Side-chain choices for a nanobody against a guanine nucleotide exchange factor

The target is an arthropod guanine nucleotide exchange factor: MEVLEATDMPLAGKMQVDPVCHREFVRWQEKPCVDNREDLFVARLYREDVLPCLHFPNSHLAAQVLRAIEENCITIEAVTAANPFPRRCSLLEASRVCQYRMRLGDSGAPWHHISQLCRNRITSVCDLFCYLRYIQQGLVRSSLQEMYWEVMRRRRSVALARLGLPSC

The starting binder is a nanobody, numbered sequentially along its chain: EVQLVESGGGLVQAGGSLRLSCAASGFSIEGSDVTWYRQAPGKEREWVAAIDFRGSTNYADSVKGRFTISRDNSKNTVYLQMNSLKPEDTAVYYCNVLTSPLESPRFSYWGQGTQVTVSS

Modelled complex:
């Protein structure tokens, strides 16, 4: 097996891309709309990353989390306790050390205690959506190539969080 | 690491002034909502003053005209200027930061508090 890297340099640049994923992103970013779930790029994100990462035992609350992420109305706060006892994690429906609580709406909405792993999964999906919203709002000044790889990096973080692995 | 540190508290005579600082590290205060609370012994924590991400300010009736909240993004710090202090203002003062609504999720952070004591 000789040198694959020396003979496979792409014509357009220094990196190889998945042509299907790249094309879907390029088309989406020309007229970005995160809410358009029929768009091929957005549909792939939901199917491959978002929905698997937010699949929790408490399916009713999980649906509320997804809606709150889409509406950008989720707040997270560390639970301040000297020696917290395990308590029921609202999303896992199991007893865990719940280092955080989340609020799914305005300041009048109830708080739900969640474990670190739940917080990590939610935050990773939030980070992905946040970047897509910045693109939609015209707030990202990066090149098309830089935007593509940042999206892929955030997608990787969602996958790692789903598996309970640290971000790279 | 993320931290909020309140400072500037102390002992002051009635009618005097103090300036509290809420300094953030590990995240940007720019575009955040910042709220000062206070808690006297045996009482519930009460809201005092707020500055929202747009710079709009609000004050509790008990401090209107005496307290001024402001933000300095270059120092990543929010201030509470407290004038015409009364013994009733004696409390531990806490700042709360809610990160920018352009970020997701929004994180809520609390400082450890700074003591203000107003003697008569």
């Amino acid at each position: 097996m000789e040198v694959l890297e020396a003979t496979d340099m792409p014509l357009a640049g220094k990196m190889q891309v998945d042509p299907v994923c790249h094309r879907e992103f390029v088309r989406w970013q020309e007229k970005p709309c995160v809410d358009n779930r029929e768009d091929l790029f957005v549909a792939r994100l939901y199917r491959e990353d978002v929905l698997p990462c937010l699949h929790f035992p408490n399916s009713h609350l999980a649906a509320q989390v997804l809606r709150a992420i889409e509406e950008n109305c989720i707040t997270i706060e560390a639970v301040t306790a000297a020696n917290p006892f395990p308590r029921r994690c609202s999303l896992l429906e199991a007893s865990r050390v719940c280092q955080y609580r989340m609020r799914l709406g305005d300041s009048g909405a109830p708080w739900h205690h969640i474990s670190q792993l739940c917080r990590n999964r939610i935050t990773s999906v939030c980070d992905l959506f946040c970047y897509l919203r910045y693109i939609q709002q015209g707030l990202v000044r990066s090149s098309l190539q830089e935007m593509y790889w940042e999206v892929m990096r955030r997608r990787r973080s969602v996958a790692l969080a789903r598996l309970g692995l640290p971000s790279c | 690491e993320v931290q909020l540190v309140e400072s500037g508290g102390g002992l002051v005579q009635a009618g005097g002034s103090l300036r509290l600082s809420c300094a953030a590290s590990g995240f940007s205060i720019e575009g955040s909502d910042v709220t000062w609370y206070r808690q006297a012994p045996g009482k519930e924590r009460e809201w005092v003053a707020a500055i929202d991400f747009r710079g709009s300010t609000n004050y509790a009736d008990s401090v209107k005209g005496r307290f001024t909240i402001s933000r300095d993004n270059s120092k990543n710090t929010v201030y509470l200027q407290m004038n015409s202090l009364k013994p009733e203002d004696t409390a531990v003062y806490y700042c709360n930061v809610l990160t920018s609504p352009l970020e997701s999720p929004r994180f809520s952070y609390w400082g450890q508090g700074t003591q203000v004591t107003v003697s008569s």

All structures and binding effects here are computed, and none has been measured.

Q: What does Pro105Gln + Phe107Met do in the binder's CDR3 loop?

A: Predicted affinity falls sharply. Gln105 gains a hydrogen bond to the target's Thr123 but loses proline's packing against Ile74, and Met107 keeps the target's Ile76 but loses Arg119. The binder's Ser104 also switches its hydrogen bond from target Asn72 to Asp127. Lost packing may explain the fall, though neither substitution is isolated.

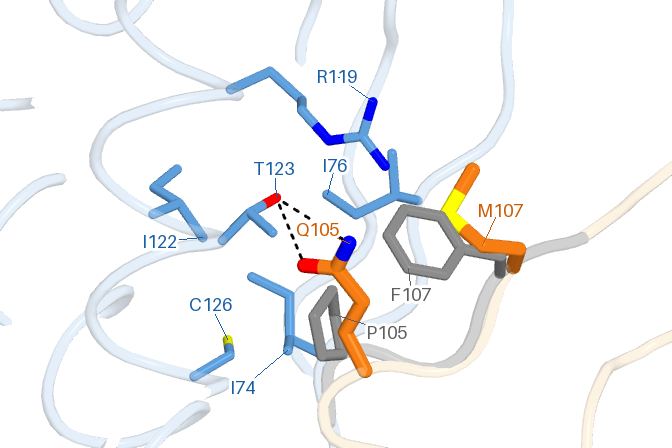
Pro105Gln + Phe107Met, with old side chains gray, new ones orange and target residues, including Ile74, Ile76, Arg119 and Thr123, blue. These views use one predicted model apiece and draw its polar contacts as dashes; only those that persist from model to model count as bonds in the text.

Q: How does Ser104Leu compare with the starting design?

A: It ranks worse. Serine's hydrogen bond to target Asn72 gives way to leucine packing against Ile69, Asn72, Ile74 and Cys126, while the binder's Phe107 loses target Arg119. The added nonpolar contact apparently does not repay those losses.

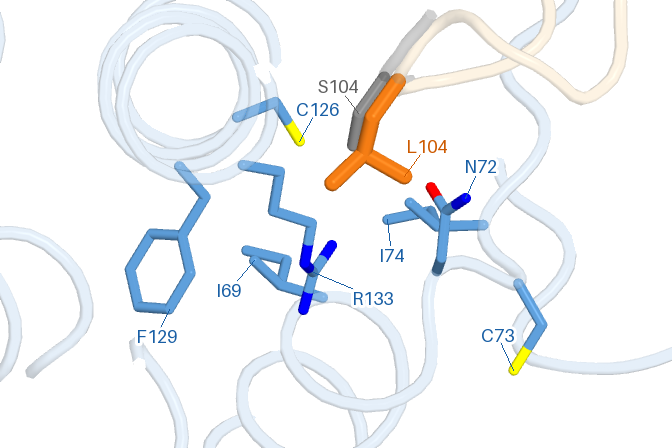
Ser104Leu beside target Ile69, Asn72, Ile74 and Cys126.

Q: What about Pro105Ile + Arg106Lys?

A: The pair is predicted to bind far worse. Originally, Pro105 rests against the target's Ile74, Ile76, Thr123 and Cys126, and Arg106 forms backbone hydrogen bonds with the strand carrying those isoleucines. The variant cannot be placed reliably, so its contacts are unknown.

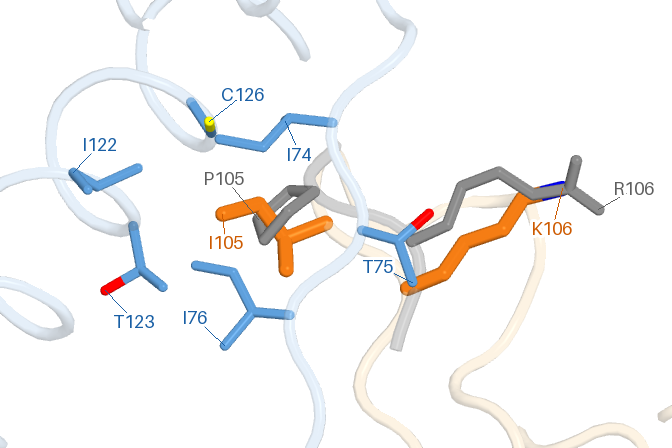
Pro105Ile + Arg106Lys with target Ile74, Thr75, Ile76 and Cys126.

Q: Where does Ser104Lys rank?

A: Far worse than the start. A small hydrogen-bonding partner of target Asn72 becomes long and charged, and no dependable binding geometry emerges. Lysine may be a poor match for the partly nonpolar surroundings.

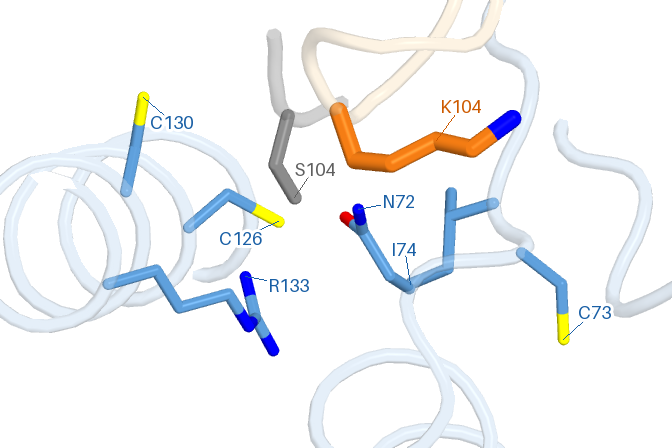
Ser104Lys near target Asn72, Cys126 and Arg133.

Q: What follows from Arg106Ser?

A: Predicted affinity is much lower. Arginine pairs with target Ile74 and Ile76 through backbone atoms that serine also has, yet the variant's placement is uncertain. Those bonds alone do not explain the result.

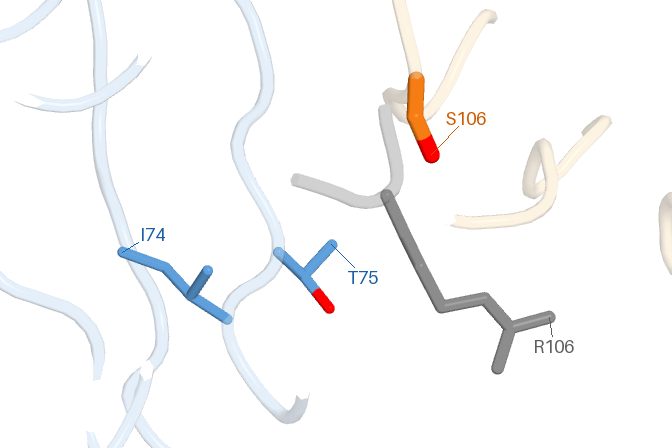
Arg106Ser laid onto the starting pose, beside target Ile74 and Thr75.

Q: How does Pro105Ile fare alone?

A: It is far inferior by the score. Proline's seat between the target's strand and helix gives way to an unreliable pose. Since isoleucine is also nonpolar, proline's compact ring or its restraint on the backbone probably matters.

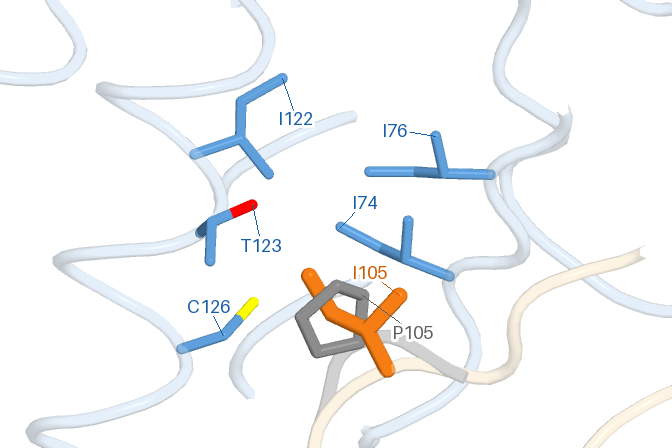
Pro105Ile among target Ile74, Ile76, Thr123 and Cys126.

Q: And Leu102Asp + Pro105Ala?

A: This round ranks far worse. Leu102 had a backbone hydrogen bond to target Tyr134 and Pro105 its nonpolar seat, but neither replacement can be located with confidence. The new charge, the missing ring or both could be responsible.

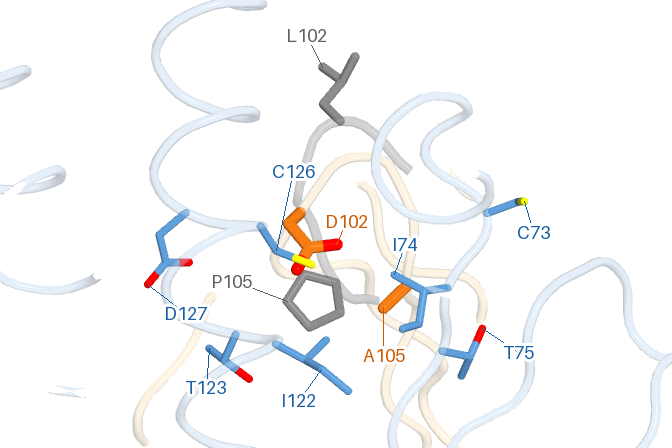
Leu102Asp + Pro105Ala overlaid on the starting pose, with target Ile74, Thr123, Cys126 and Asp127.

Q: What happens with Glu103Gln?

A: Predicted affinity falls steeply. The binder's Glu103 only grazes target Asn72, Cys130 and Tyr134, yet its neutral counterpart leaves the complex poorly defined. Such light contacts do not account for the loss.

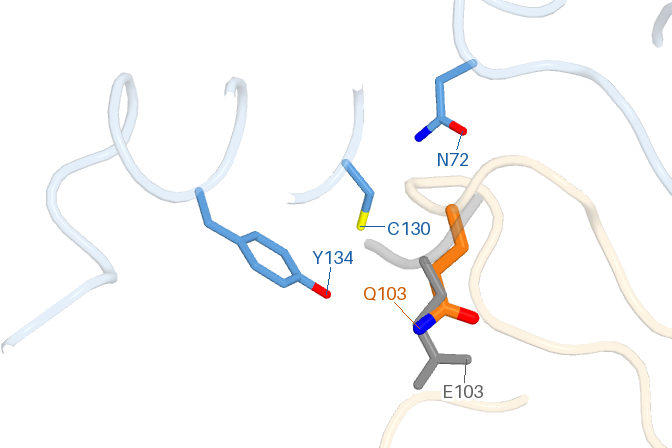
Glu103Gln laid onto the starting pose, near target Asn72, Cys130 and Tyr134.

Q: How does Leu102Tyr compare?

A: Predicted affinity is essentially unchanged. The backbone hydrogen bond to target Tyr134 disappears, and tyrosine merely brushes Cys130 and Tyr134, suggesting that this position contributes little. The starting nanobody remains the working design.

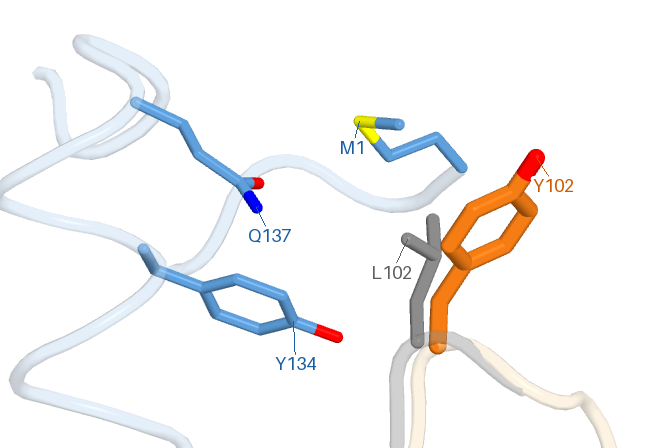
Leu102Tyr near target Tyr134 and Gln137.

Q: What comes of Ser104Leu + Phe107Trp?

A: Predicted affinity rises, and both substitutions enter the working design. Leu104 trades serine's hydrogen bond for packing against target Ile69, Asn72 and Cys126. Trp107 keeps phenylalanine's contacts with target Ile76 and Arg119 and adds Tyr100 and Thr123. Because Ser104Leu alone ranks worse, tryptophan makes the difference here, probably by covering more surface with its larger ring system. Whether it needs the leucine is untested.

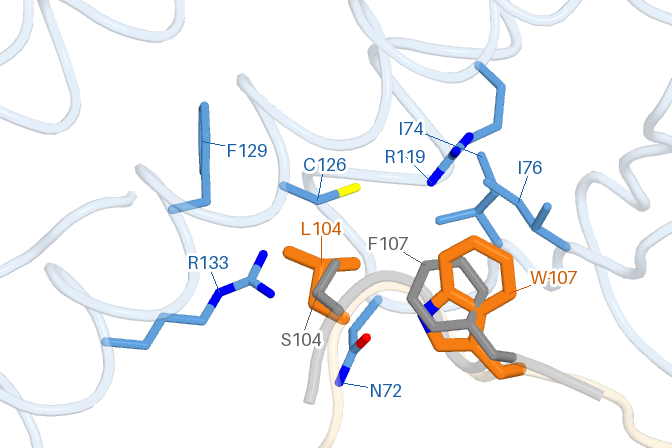
Ser104Leu + Phe107Trp with target Asn72, Ile76, Arg119 and Cys126.

Q: On this new background, what does Pro105Val + Arg106Val do?

A: It is predicted to bind much worse. In the working design, Pro105 lies against target Ile74, Ile76 and Cys126, while Arg106 pairs with the target strand and leans on its Thr75. Valine generally suits strands, but this pair yields no trustworthy pose.

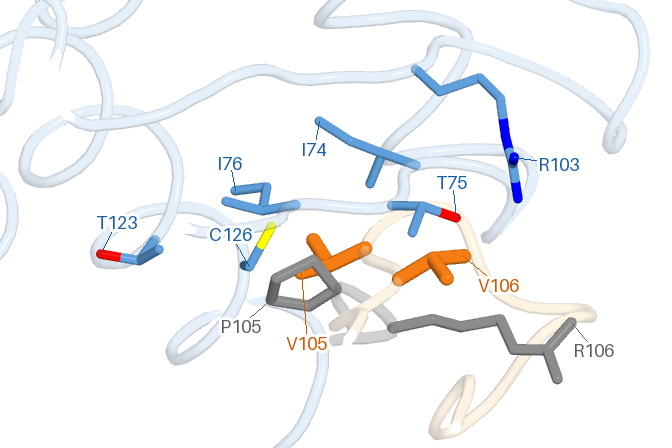
Pro105Val + Arg106Val overlaid on the working design's pose, with target Ile74, Thr75, Ile76 and Cys126.

Q: Where does Pro105Ser stand?

A: It ranks far worse than the working design. The model no longer settles on a placement. Serine is polar and more flexible, so it plausibly gives up both proline's fit against the target isoleucines and its hold on the loop's shape.

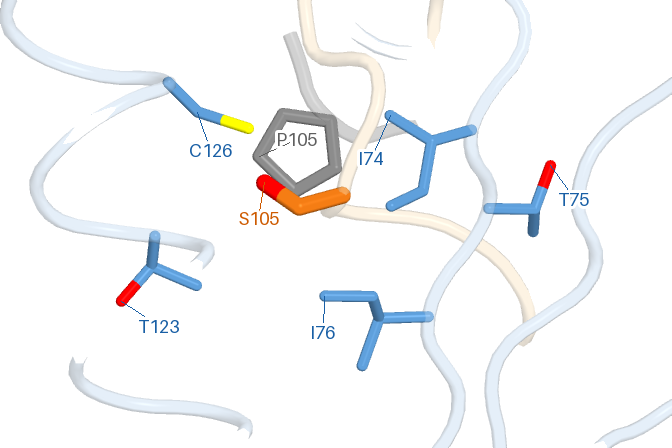
Pro105Ser laid onto the working design's pose, among target Ile74, Ile76, Thr123 and Cys126.

Q: And Arg106Ile?

A: Predicted affinity is far lower. Arginine's strand pairing and its contact with target Thr75 give way to an uncertain arrangement. Serine and isoleucine each fare badly as single substitutions, suggesting that the side chain matters even though the hydrogen bonds come from the backbone.

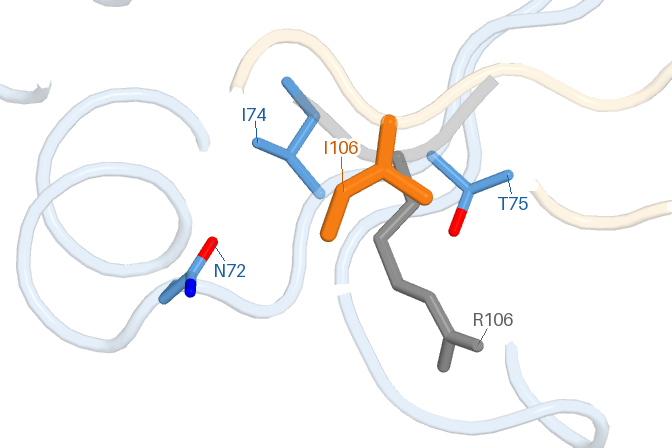
Arg106Ile overlaid on the working design's pose, beside target Asn72, Ile74 and Thr75.

Q: What is the effect of Leu98Glu + Leu102Asn?

A: The pair is superior by the score and is carried forward. Leu98 lay against target Thr75, whereas Glu98 forms a salt bridge with the target's Arg103. Binder position 102 only skims target Asn72 before and after. Charge pairing is the likelier cause, though no round separates the two substitutions.

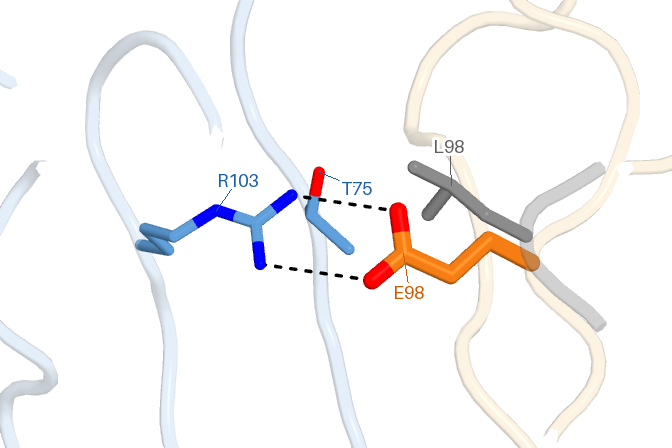
Leu98Glu with target Thr75 and Arg103.

Q: How does Pro101Arg fare?

A: Predicted affinity is higher, and Arg101 joins the working design. Proline scarcely met target Asn72, while arginine makes a backbone hydrogen bond to it, and the binder's Pro105 regains packing against target Thr123. No salt bridge appears, so the benefit may come from letting the loop resettle once this proline is gone.

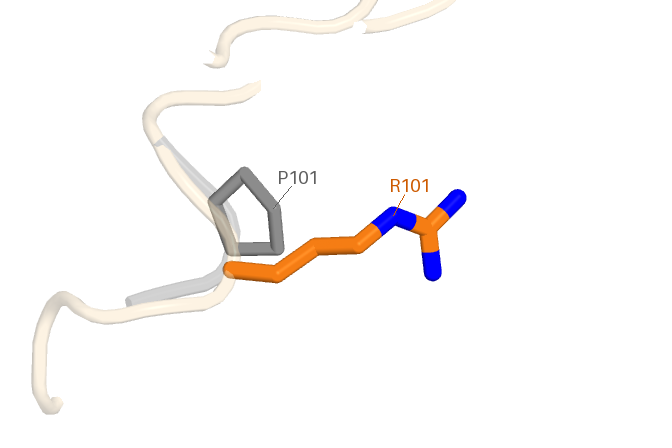
Pro101Arg, with no target residue near enough to draw.

Q: What does Asn96Phe bring?

A: It is predicted to bind far worse. Asparagine and phenylalanine alike make only glancing contact with target Glu77, so the interface contacts leave this result unexplained.

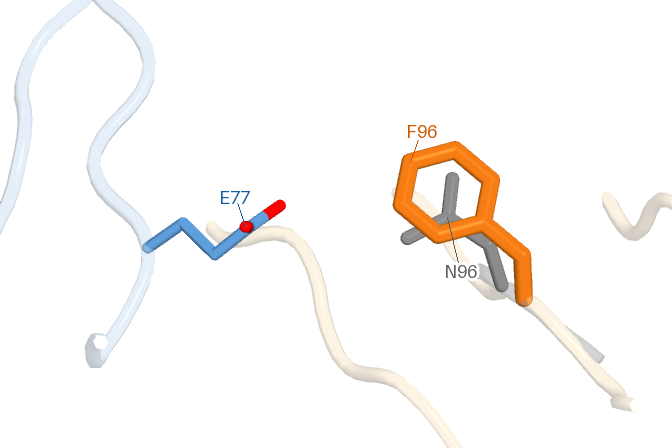
Asn96Phe near target Glu77.

Q: Where does Arg101Lys + Pro105Leu rank?

A: Far worse than the working design. Arg101 had its backbone bond to target Asn72, and Pro105 its seat on target Ile74, Ile76, Thr123 and Cys126, but the variant has no reliable placement. Earlier rounds cast suspicion on losing the proline, although lysine's share is unknown.

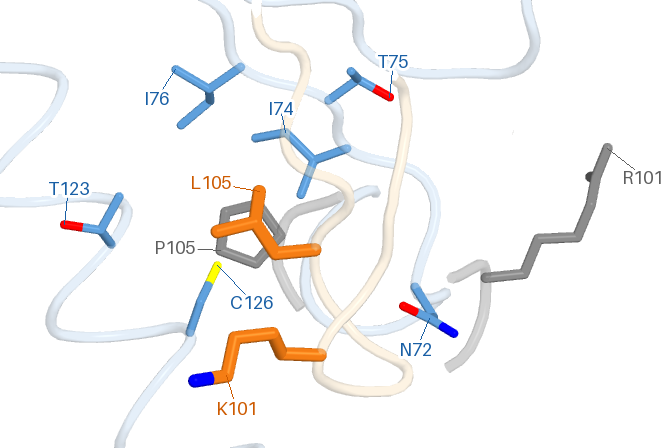
Arg101Lys + Pro105Leu with target Asn72, Ile74, Ile76 and Cys126.

The best design overall carries Leu98Glu + Pro101Arg + Leu102Asn + Ser104Leu + Phe107Trp, has a confidently modeled interface and is predicted to bind far better than the start: EVQLVESGGGLVQAGGSLRLSCAASGFSIEGSDVTWYRQAPGKEREWVAAIDFRGSTNYADSVKGRFTISRDNSKNTVYLQMNSLKPEDTAVYYCNVETSRNELPRWSYWGQGTQVTVSS

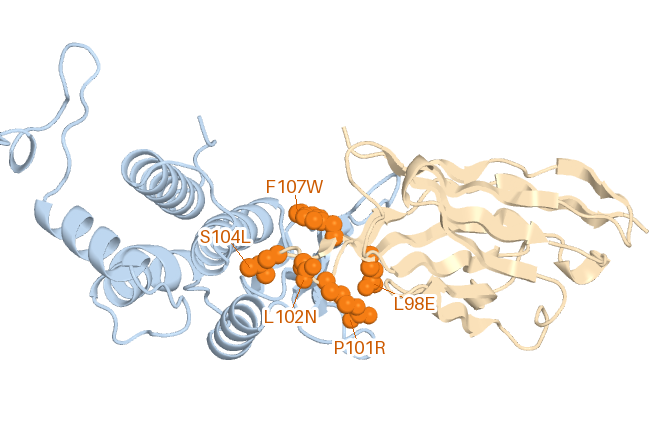
The whole final complex, with the target pale blue, the binder pale orange and side chains that differ from the start as orange spheres.

The predictions favor a CDR3 that pairs with the target strand at Ile74 and Ile76 through the backbones of binder Arg106 and Ser108, while Ser108 and framework Trp110 hydrogen-bond to target Glu77. Around that pairing, they favor proline at binder position 105, a large aromatic at 107, and arginine at 106 despite the like charge of target Arg103 nearby. Leucine at 104 is supported only alongside Trp107. Arginine is preferred to proline at 101, an acid at 98 facing target Arg103 probably helps, and 102 appears fairly tolerant.

They argue against replacing the binder's Pro105 or Arg106, putting lysine at 104 or phenylalanine at 96, and turning its Glu103 into glutamine. As positions 96 and 103 suggest, a residue that hardly meets the target is not necessarily free to change.